User: A tryptophan near the end of the target sequence lies against both a helix and the sheet of an 85-residue minibinder. The target is 1,6-anhydro-N-acetylmuramyl-L-alanine amidase AmpD.

Target sequence: MLLDKGWLVEARRVPSSHYDCRPDDEKPSLLVVHNISLPPGEFGGPWIDALFTGTIDPDAHPFFAEIAHLRVSAHCLIRRDGEIVQYVPFDKRAWHAGVSNYQGRERCNDFSIGIELEGRIRWPIPMRSISS

Starting binder: MKKVKMSLETQIIVDVLILTAIARGLADSDDPNFRYKVTKYDDGTVLIRDRRTGITYRGRRGPDITHPVSTFPPIFVFDPNDYEQ

Predicted complex (target, then binder):
């Protein structure tokens, strides 16, 4: 797997207009993983691509009427079959974090990569307490 | 243990490969034939051990995010300073 000017060579490219420049040409230093299903609890449709390119039809589902106005994107979507879709080159700022704070630093879009995993990620191993 | 230094490009590629395996259900197993062992903790920490290289990747609790839709929650973050051998 290779990168070419911020694009994954093996990804299906779906270029989005939902991006801008990172302030001061900052390079990303954090990768934020999100979970997504759209419509909620449903998978496999064209709707995530439509949301992250700003083209989702508000009339195609009642939930879409609530979100079609949002200016949001991720850098990548990874579908349940492992397909990688890329909307935004990694050097550009995607709009995935909203109002955010990581370890005291605000505006996580400025310094992070956003990747969405389609579906509910299940961990077959039981959760473990770390301590105390 | 020693921290593993990677270029930004390599870090992105490694992280994407791990996430692809997770999305396909090919991780988080006690089965030694799976390349990645995933352990999730109550504080949101995720440890991912690559059985082939011995490298451990730490996913930390994700940022506090006001996401526009409730079905898009952050799960964890990869911080490249947390990769250890």
């Amino acid at each position: 797997m290779l990168l070419d000017k911020g694009w994954l060579v093996e990804a299906r490219r779906v270029p989005s207009s939902h991006y801008d420049c990172r302030p001061d040409d900052e390079k990303p230093s954090l990768l934020v993983v999100h979970n997504i299903s759209l419509p909620p609890g449903e998978f496999g449709g064209p709707w995530i691509d439509a949301l992250f390119t700003g083209t989702i039809d508000p009339d195609a589902h009642p939930f879409f009427a609530e979100i079609a106005h949002l200016r949001v994107s991720a850098h990548c979507l990874i579908r349940r079959d492992g397909e990688i879709v890329q909307y935004v080159p990694f050097d550009k700022r995607a709009w995935h974090a909203g109002v955010s704070n990581y370890q005291g630093r605000e505006r996580c879009n400025d310094f992070s990569i956003g990747i969405e995993l389609e579906g509910r990620i299940r961990w077959p191993i039981p959760m473990r307490s770390i301590s105390s | 243990m020693k921290k593993v230094k990677m270029s930004l490009e390599t870090q992105i590629i490694v992280d994407v490969l791990i996430l692809t395996a997770i999305a396909r259900g090919l991780a988080d197993s006690d089965d030694p034939n799976f390349r990645y062992k995933v352990t999730k903790y109550d504080d949101g920490t995720v440890l991912i051990r690559d059985r082939r290289t011995g490298i451990t990747y730490r996913g930390r609790r994700g940022p506090d995010i006001t996401h526009p839709v409730s079905t898009f929650p952050p799960i964890f973050v990869f911080d490249p300073n947390d990769y250890e051998q």

How is the interface arranged?

Model: That residue is target Trp123, met by binder Ile22, Val38, Lys40, Val46 and Phe76. The binder's first helix covers a largely hydrophobic surface, while its fourth strand pairs with the target backbone at Leu31 and Val33. All structures and binding outcomes here are computed predictions, not measurements. Each variant is compared with the reference, the best design so far.

User: What does I75T do in the binder's fourth strand?

Model: Predicted binding is about the same, so the starting design remains the reference. Binder Ile75 touches target Val33, His34 and Asn35, with a backbone hydrogen bond to Val33. The smaller, more polar threonine meets target Val32 and His34 without that bond, which suggests some latitude at this position.

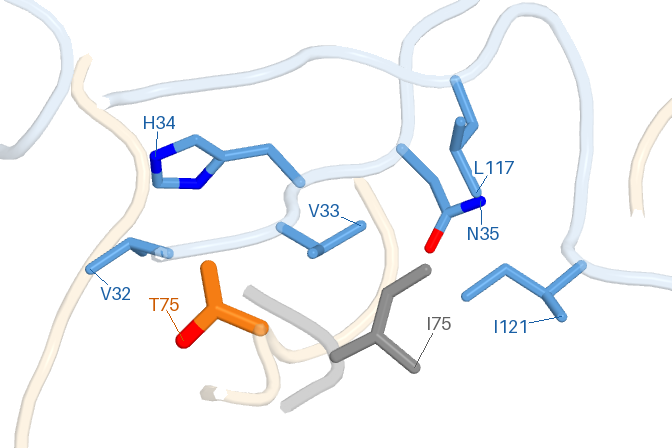
I75T is shown with the old side chain gray, the new one orange and target residues blue, including Val32, Val33, His34 and Asn35. Dashes in these pictures mark polar contacts in a single prediction; the text goes by what most predictions agree on, which may be fewer bonds.

User: What about R24K together with H67T?

Model: The pair is disfavored by the calculation. In the first helix, lysine keeps arginine's contacts with target Asp81 and Gly82. Binder His67, in a loop, has no steady partner, and threonine only grazes target His34 and His96. These small differences do not explain the loss or assign it to either edit.

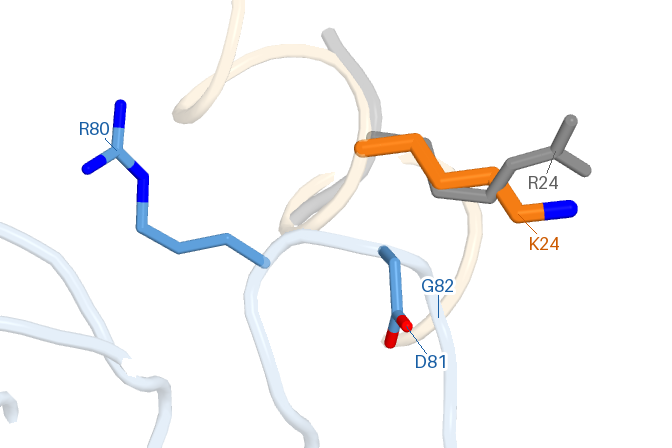
R24K is shown beside target Arg80, Asp81 and Gly82.

User: How does I75V compare?

Model: It makes no appreciable difference to the prediction and is not kept. Valine retains isoleucine's branching but is a carbon smaller. It still touches target His34, while the contacts with target Val33 and Asn35 disappear, backbone bond included.

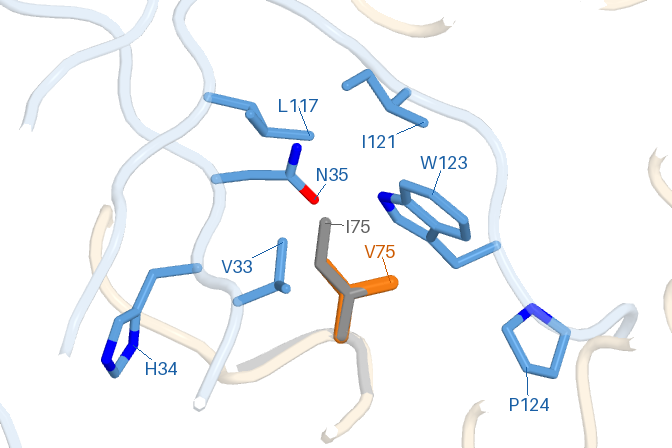
I75V appears with target residues including Val33, His34, Asn35 and Trp123.

User: And H67L alone?

Model: Predicted binding is much weaker. Where histidine has no steady contact, leucine brushes target His96, Ala97 and Gly98, and elsewhere binder Ile22 loses target Trp123. The loop may need histidine's shape or polarity, although these contacts do not establish that.

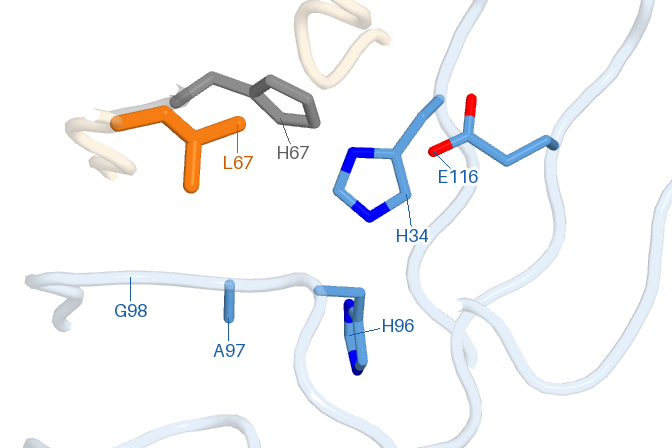
H67L is drawn among target His34, His96, Ala97, Gly98 and Glu116.

User: What happens with R24A and F72Y?

Model: Together they are predicted to impair binding. Alanine cannot match arginine's reach to target Asp81 and Gly82. Binder Phe72, in a loop, rests against target Ile36, Leu38 and Leu51, whereas tyrosine finds no lasting partner. The whole binder also shifts, so the cost cannot be traced to one site.

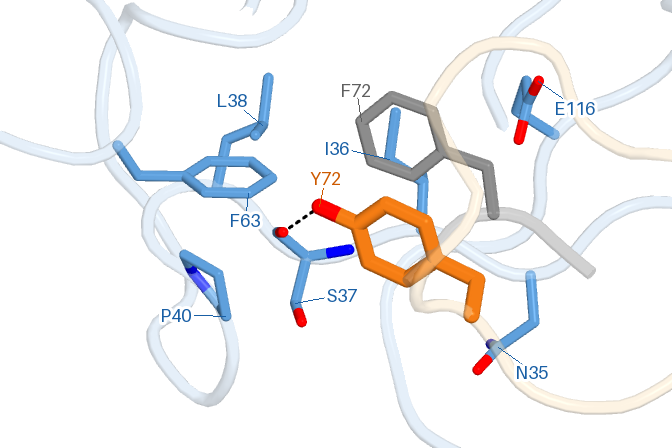
F72Y is shown with target residues including Ile36, Leu38 and Phe63.

User: What about K40G, in the first strand?

Model: That is a large predicted loss. Glycine gives up lysine's contact with target Trp123, and binder Ile22 and Val38 lose the same ring. Glycine is flexible and generally a poor strand former, so it may loosen the surface that holds the tryptophan.

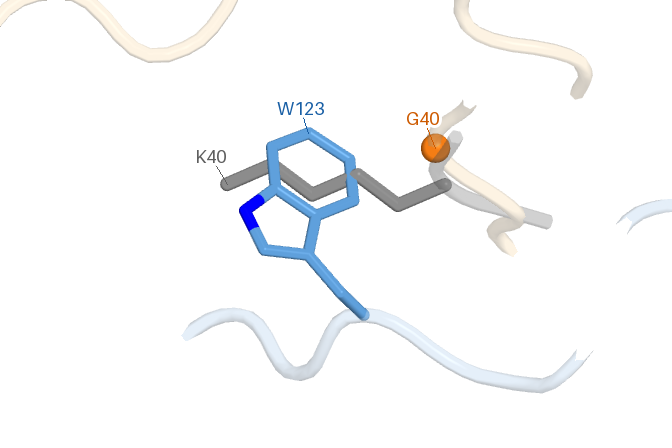
K40G is shown near target Trp123, with the old binder laid onto the new pose.

User: How does F72E fare?

Model: The calculation rates it about level, and the reference stays. Glutamate drops the phenylalanine's contacts with target Ile36, Leu38 and Leu51 and makes no steady ones of its own. Meanwhile binder Ile65 takes over target Val32 and Cys108 from binder Pro63. The aromatic ring seems dispensable, perhaps because the loop can rearrange.

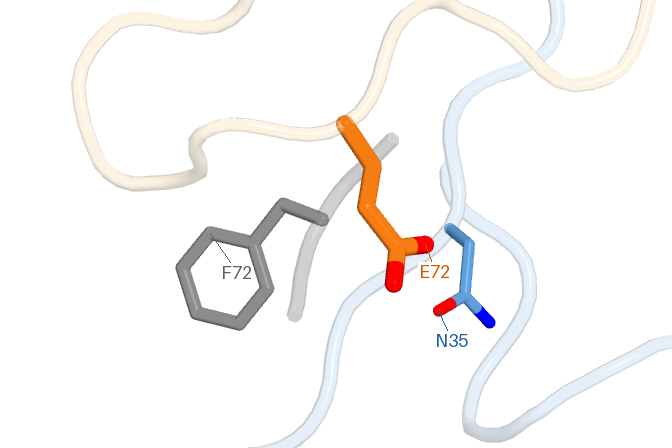
F72E appears near target Asn35, with the old binder overlaid on the new pose.

User: And E9L, in the first helix?

Model: It is expected to hurt. Binder Glu9 lies against target Leu3, a contact that leucine fails to keep and that binder Ile12 also loses. A hydrophobic neighbor is apparently not reason enough to make this position hydrophobic.

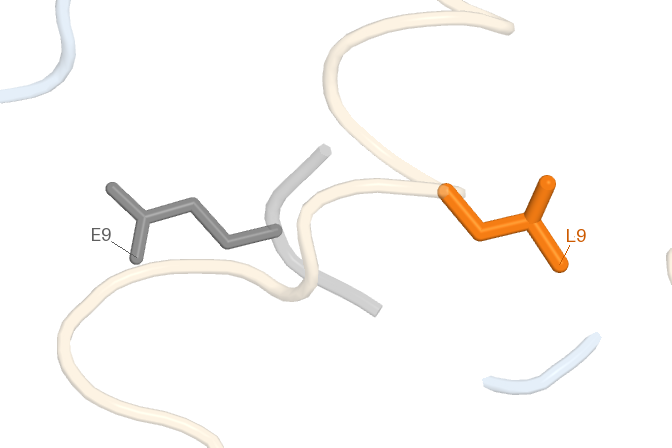
E9L is shown with the old binder laid onto the new pose and no target residue close enough to draw.

User: What comes of pairing L17E with F72Y?

Model: Predicted binding is stronger, and both edits enter the reference. In the first helix, Leu17 only skims target Met1, while glutamate makes fuller contact with it. Binder Tyr72 again leaves the hydrophobic patch used by phenylalanine, and binder Leu19 gains target Ile78. Glutamate may suit a partly exposed helix position, but neither edit is tested alone, so the credit belongs to the pair.

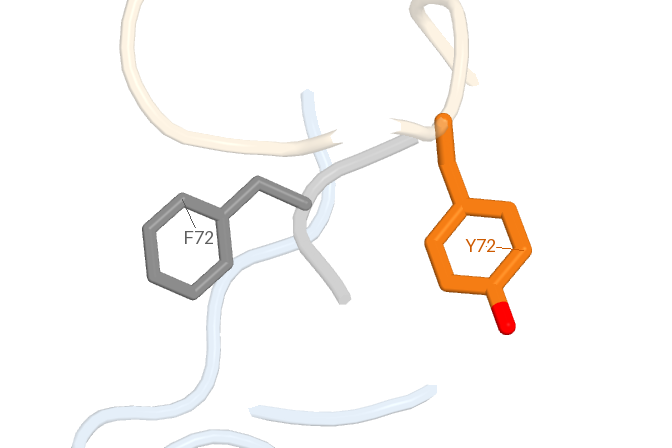
F72Y is shown with the old binder overlaid on the new pose and no target residue within drawing range.

User: From that reference, what do E9F and K40Q do?

Model: They are strongly disfavored by the calculation. Phenylalanine trades target Leu3 for Pro28, Ser29, Leu30 and Ile113. Glutamine keeps lysine's contacts with target Trp123 and Met127 but lacks the backbone hydrogen bond to target Arg128 present in this reference. Binder Ile12, Asp15 and Val16 also lose contacts, so a disturbed helix, a disturbed strand or both could be responsible.

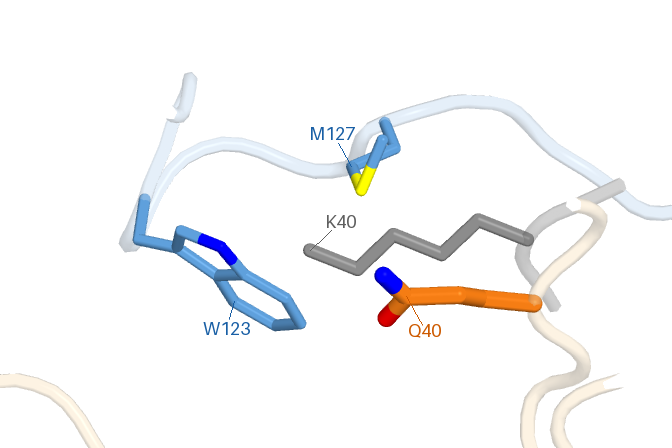
K40Q is drawn beside target Trp123 and Met127, with the old binder laid onto the new pose.

User: What about V77N with D79A, both in the fourth strand?

Model: Predicted binding falls sharply. Binder Val77 and Asp79 both touch target Leu30 and Tyr102, and the aspartate hydrogen-bonds to that tyrosine. Asparagine keeps only the tyrosine contact, and alanine holds neither residue. Lost nonpolar packing and the missing hydrogen bond are both plausible causes.

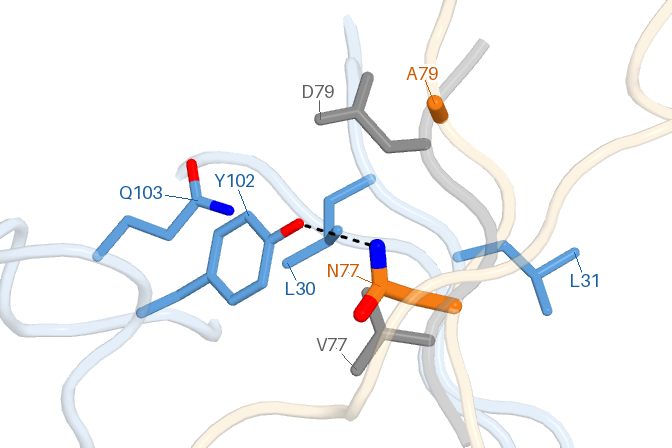
V77N and D79A are shown with target Leu30, Leu31, Tyr102 and Gln103.

User: What is the effect of D43L?

Model: The prediction is essentially unchanged, so aspartate stays. This binder loop residue touches target Ile130, while leucine has no steady partner. Binder Tyr41 gains target Trp123 as binder Ile22 loses it, so changes elsewhere may balance out.

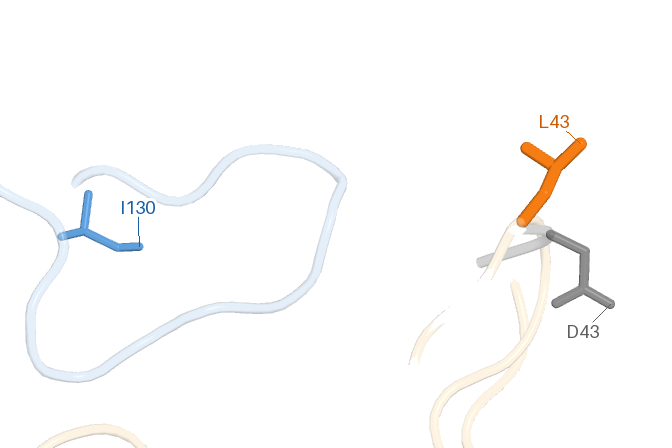
D43L appears next to target Ile130.

User: And P80F, just beyond the fourth strand?

Model: It is predicted to improve binding and is carried forward. Proline makes only glancing contact with target Ser29. Phenylalanine settles against target Pro28, Ser29, Leu31 and Ile113 and forms a backbone hydrogen bond with Ser29. Replacing proline frees a backbone NH, so the edit probably extends the strand pairing while its ring covers hydrophobic surface.

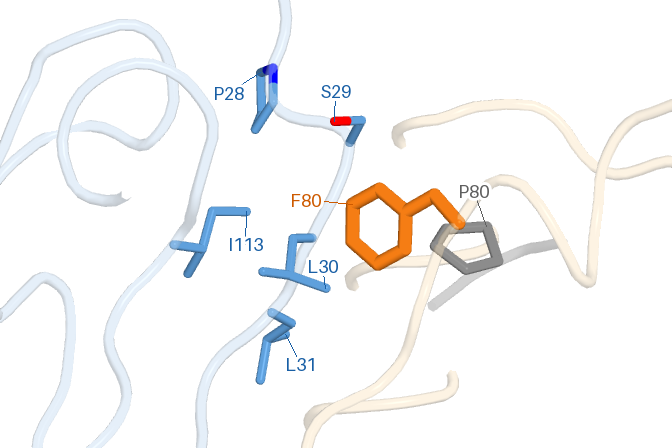
P80F is drawn among target Pro28, Ser29, Leu30, Leu31 and Ile113.

User: How does I75V behave on this reference?

Model: Predicted binding again holds about level, and isoleucine stays. Valine keeps the backbone bond to target Val33 and the contacts with Val33 and Ile121, while giving up target His34, Asn35 and Trp123. Isoleucine's extra reach appears to add little.

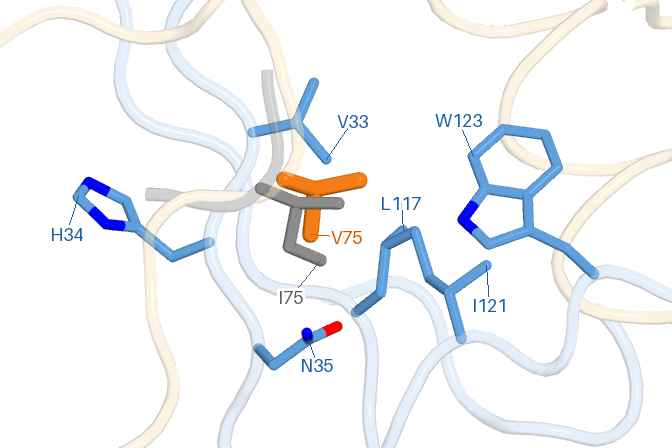
I75V is shown with target Val33, His34, Asn35, Leu117, Ile121 and Trp123.

User: What if I75V comes with D79N?

Model: That combination is a predicted loss. Binder Val75 keeps only its backbone bond to target Val33. Asparagine loses aspartate's contacts with target Leu30 and Tyr102, including the hydrogen bond, and merely brushes target Ser29. Since I75V alone is neutral, D79N is the likely cause, perhaps because a carboxylate accepts the tyrosine's hydrogen bond better than an amide does.

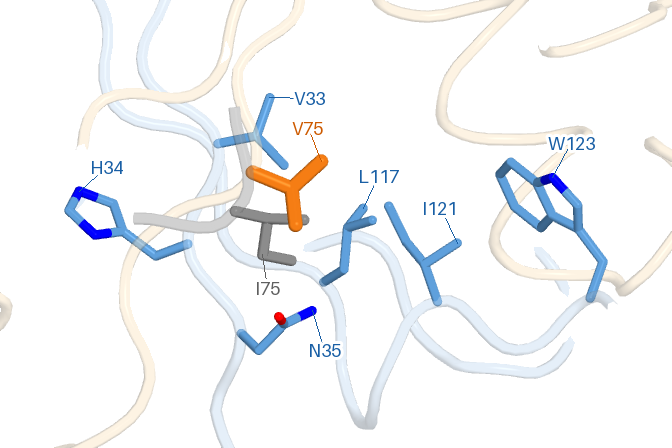
I75V appears with target residues including Val33, Ile121 and Trp123.

User: What does V77W do?

Model: It is expected to hurt badly. Tryptophan touches the same target residues as valine, Leu30, Val32 and Tyr102, so those contacts alone do not explain the result. One possibility is that a compact, branched side chain fits the paired strand better than a bulky ring.

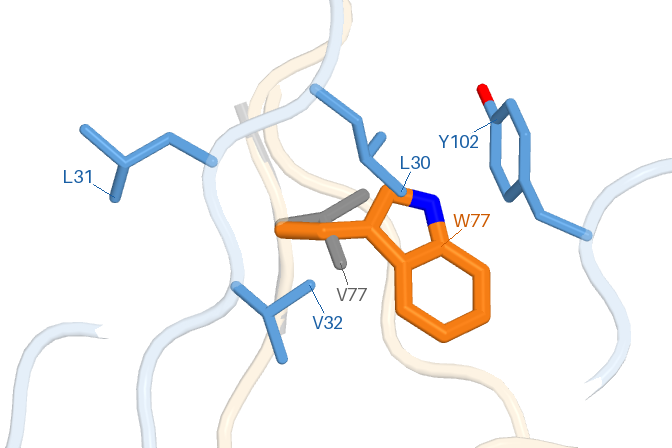
V77W is shown beside target Leu30, Leu31, Val32 and Tyr102.

User: And L26E, in the loop after the first helix?

Model: It is favored by the calculation and joins the reference. Leucine touches target Ile121, whereas glutamate has no steady partner. Around target Trp123, binder Val46 gains contact while binder Tyr36 and Ile48 lose it. The contacts offer no clear explanation, though a charged residue may suit a loop facing solvent.

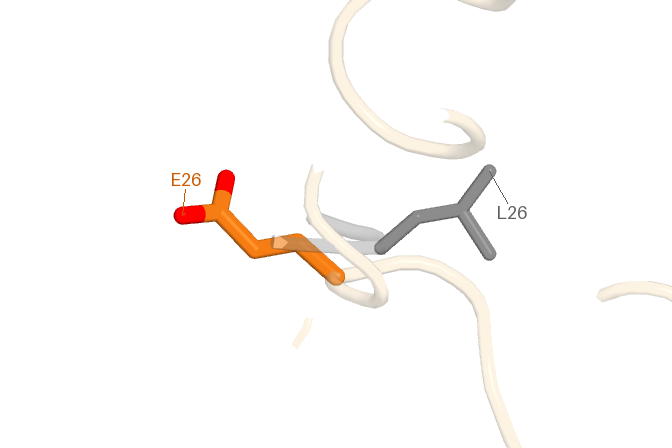
L26E is shown with the old binder laid onto the new pose and no target residue near enough to draw.

User: Which design is best overall?

Model: The one carrying L17E, L26E, F72Y and P80F. Its predicted binding is much stronger than that of the start, and its interface is modelled with confidence.

Final binder: MKKVKMSLETQIIVDVEILTAIARGEADSDDPNFRYKVTKYDDGTVLIRDRRTGITYRGRRGPDITHPVSTYPPIFVFDFNDYEQ

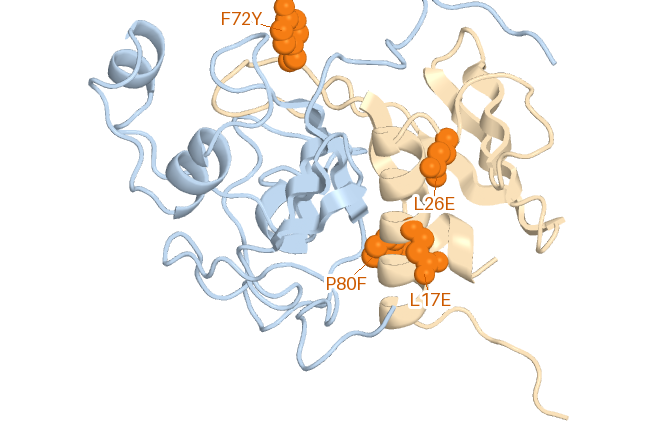
The whole final complex shows the target in pale blue, the binder in pale orange and the side chains that differ from the start as orange spheres.

User: What does this target want from a binder?

Model: The predictions favor a hydrophobic helix face beside a paired strand. Binder Ile12, Ile13, Val16 and Leu19 supply that face, though no variant tests them. Binder Ile75, Phe76, Phe78 and Phe80 bond to the target backbone at Val33, Leu31 and Ser29. Along this stretch, the calculation prefers compact valine at binder position 77, aspartate at 79 for target Tyr102, and phenylalanine over proline at 80.

Elsewhere in the binder, it favors keeping Glu9 against target Leu3, Lys40 beside target Trp123, and His67, which hydrogen-bonds to target Glu116 in the final model. Binder Arg24 bonds to the backbone of target Asp81, but is only edited in pairs. Glutamate is favored at binder position 26, and at 17 together with Tyr72, while positions 43, 72 and 75 tolerate the single edits tried.

The predictions argue against glycine at binder position 40, leucine at 9 or 67, a bulky ring at 77 and, probably, removing the carboxylate at 79.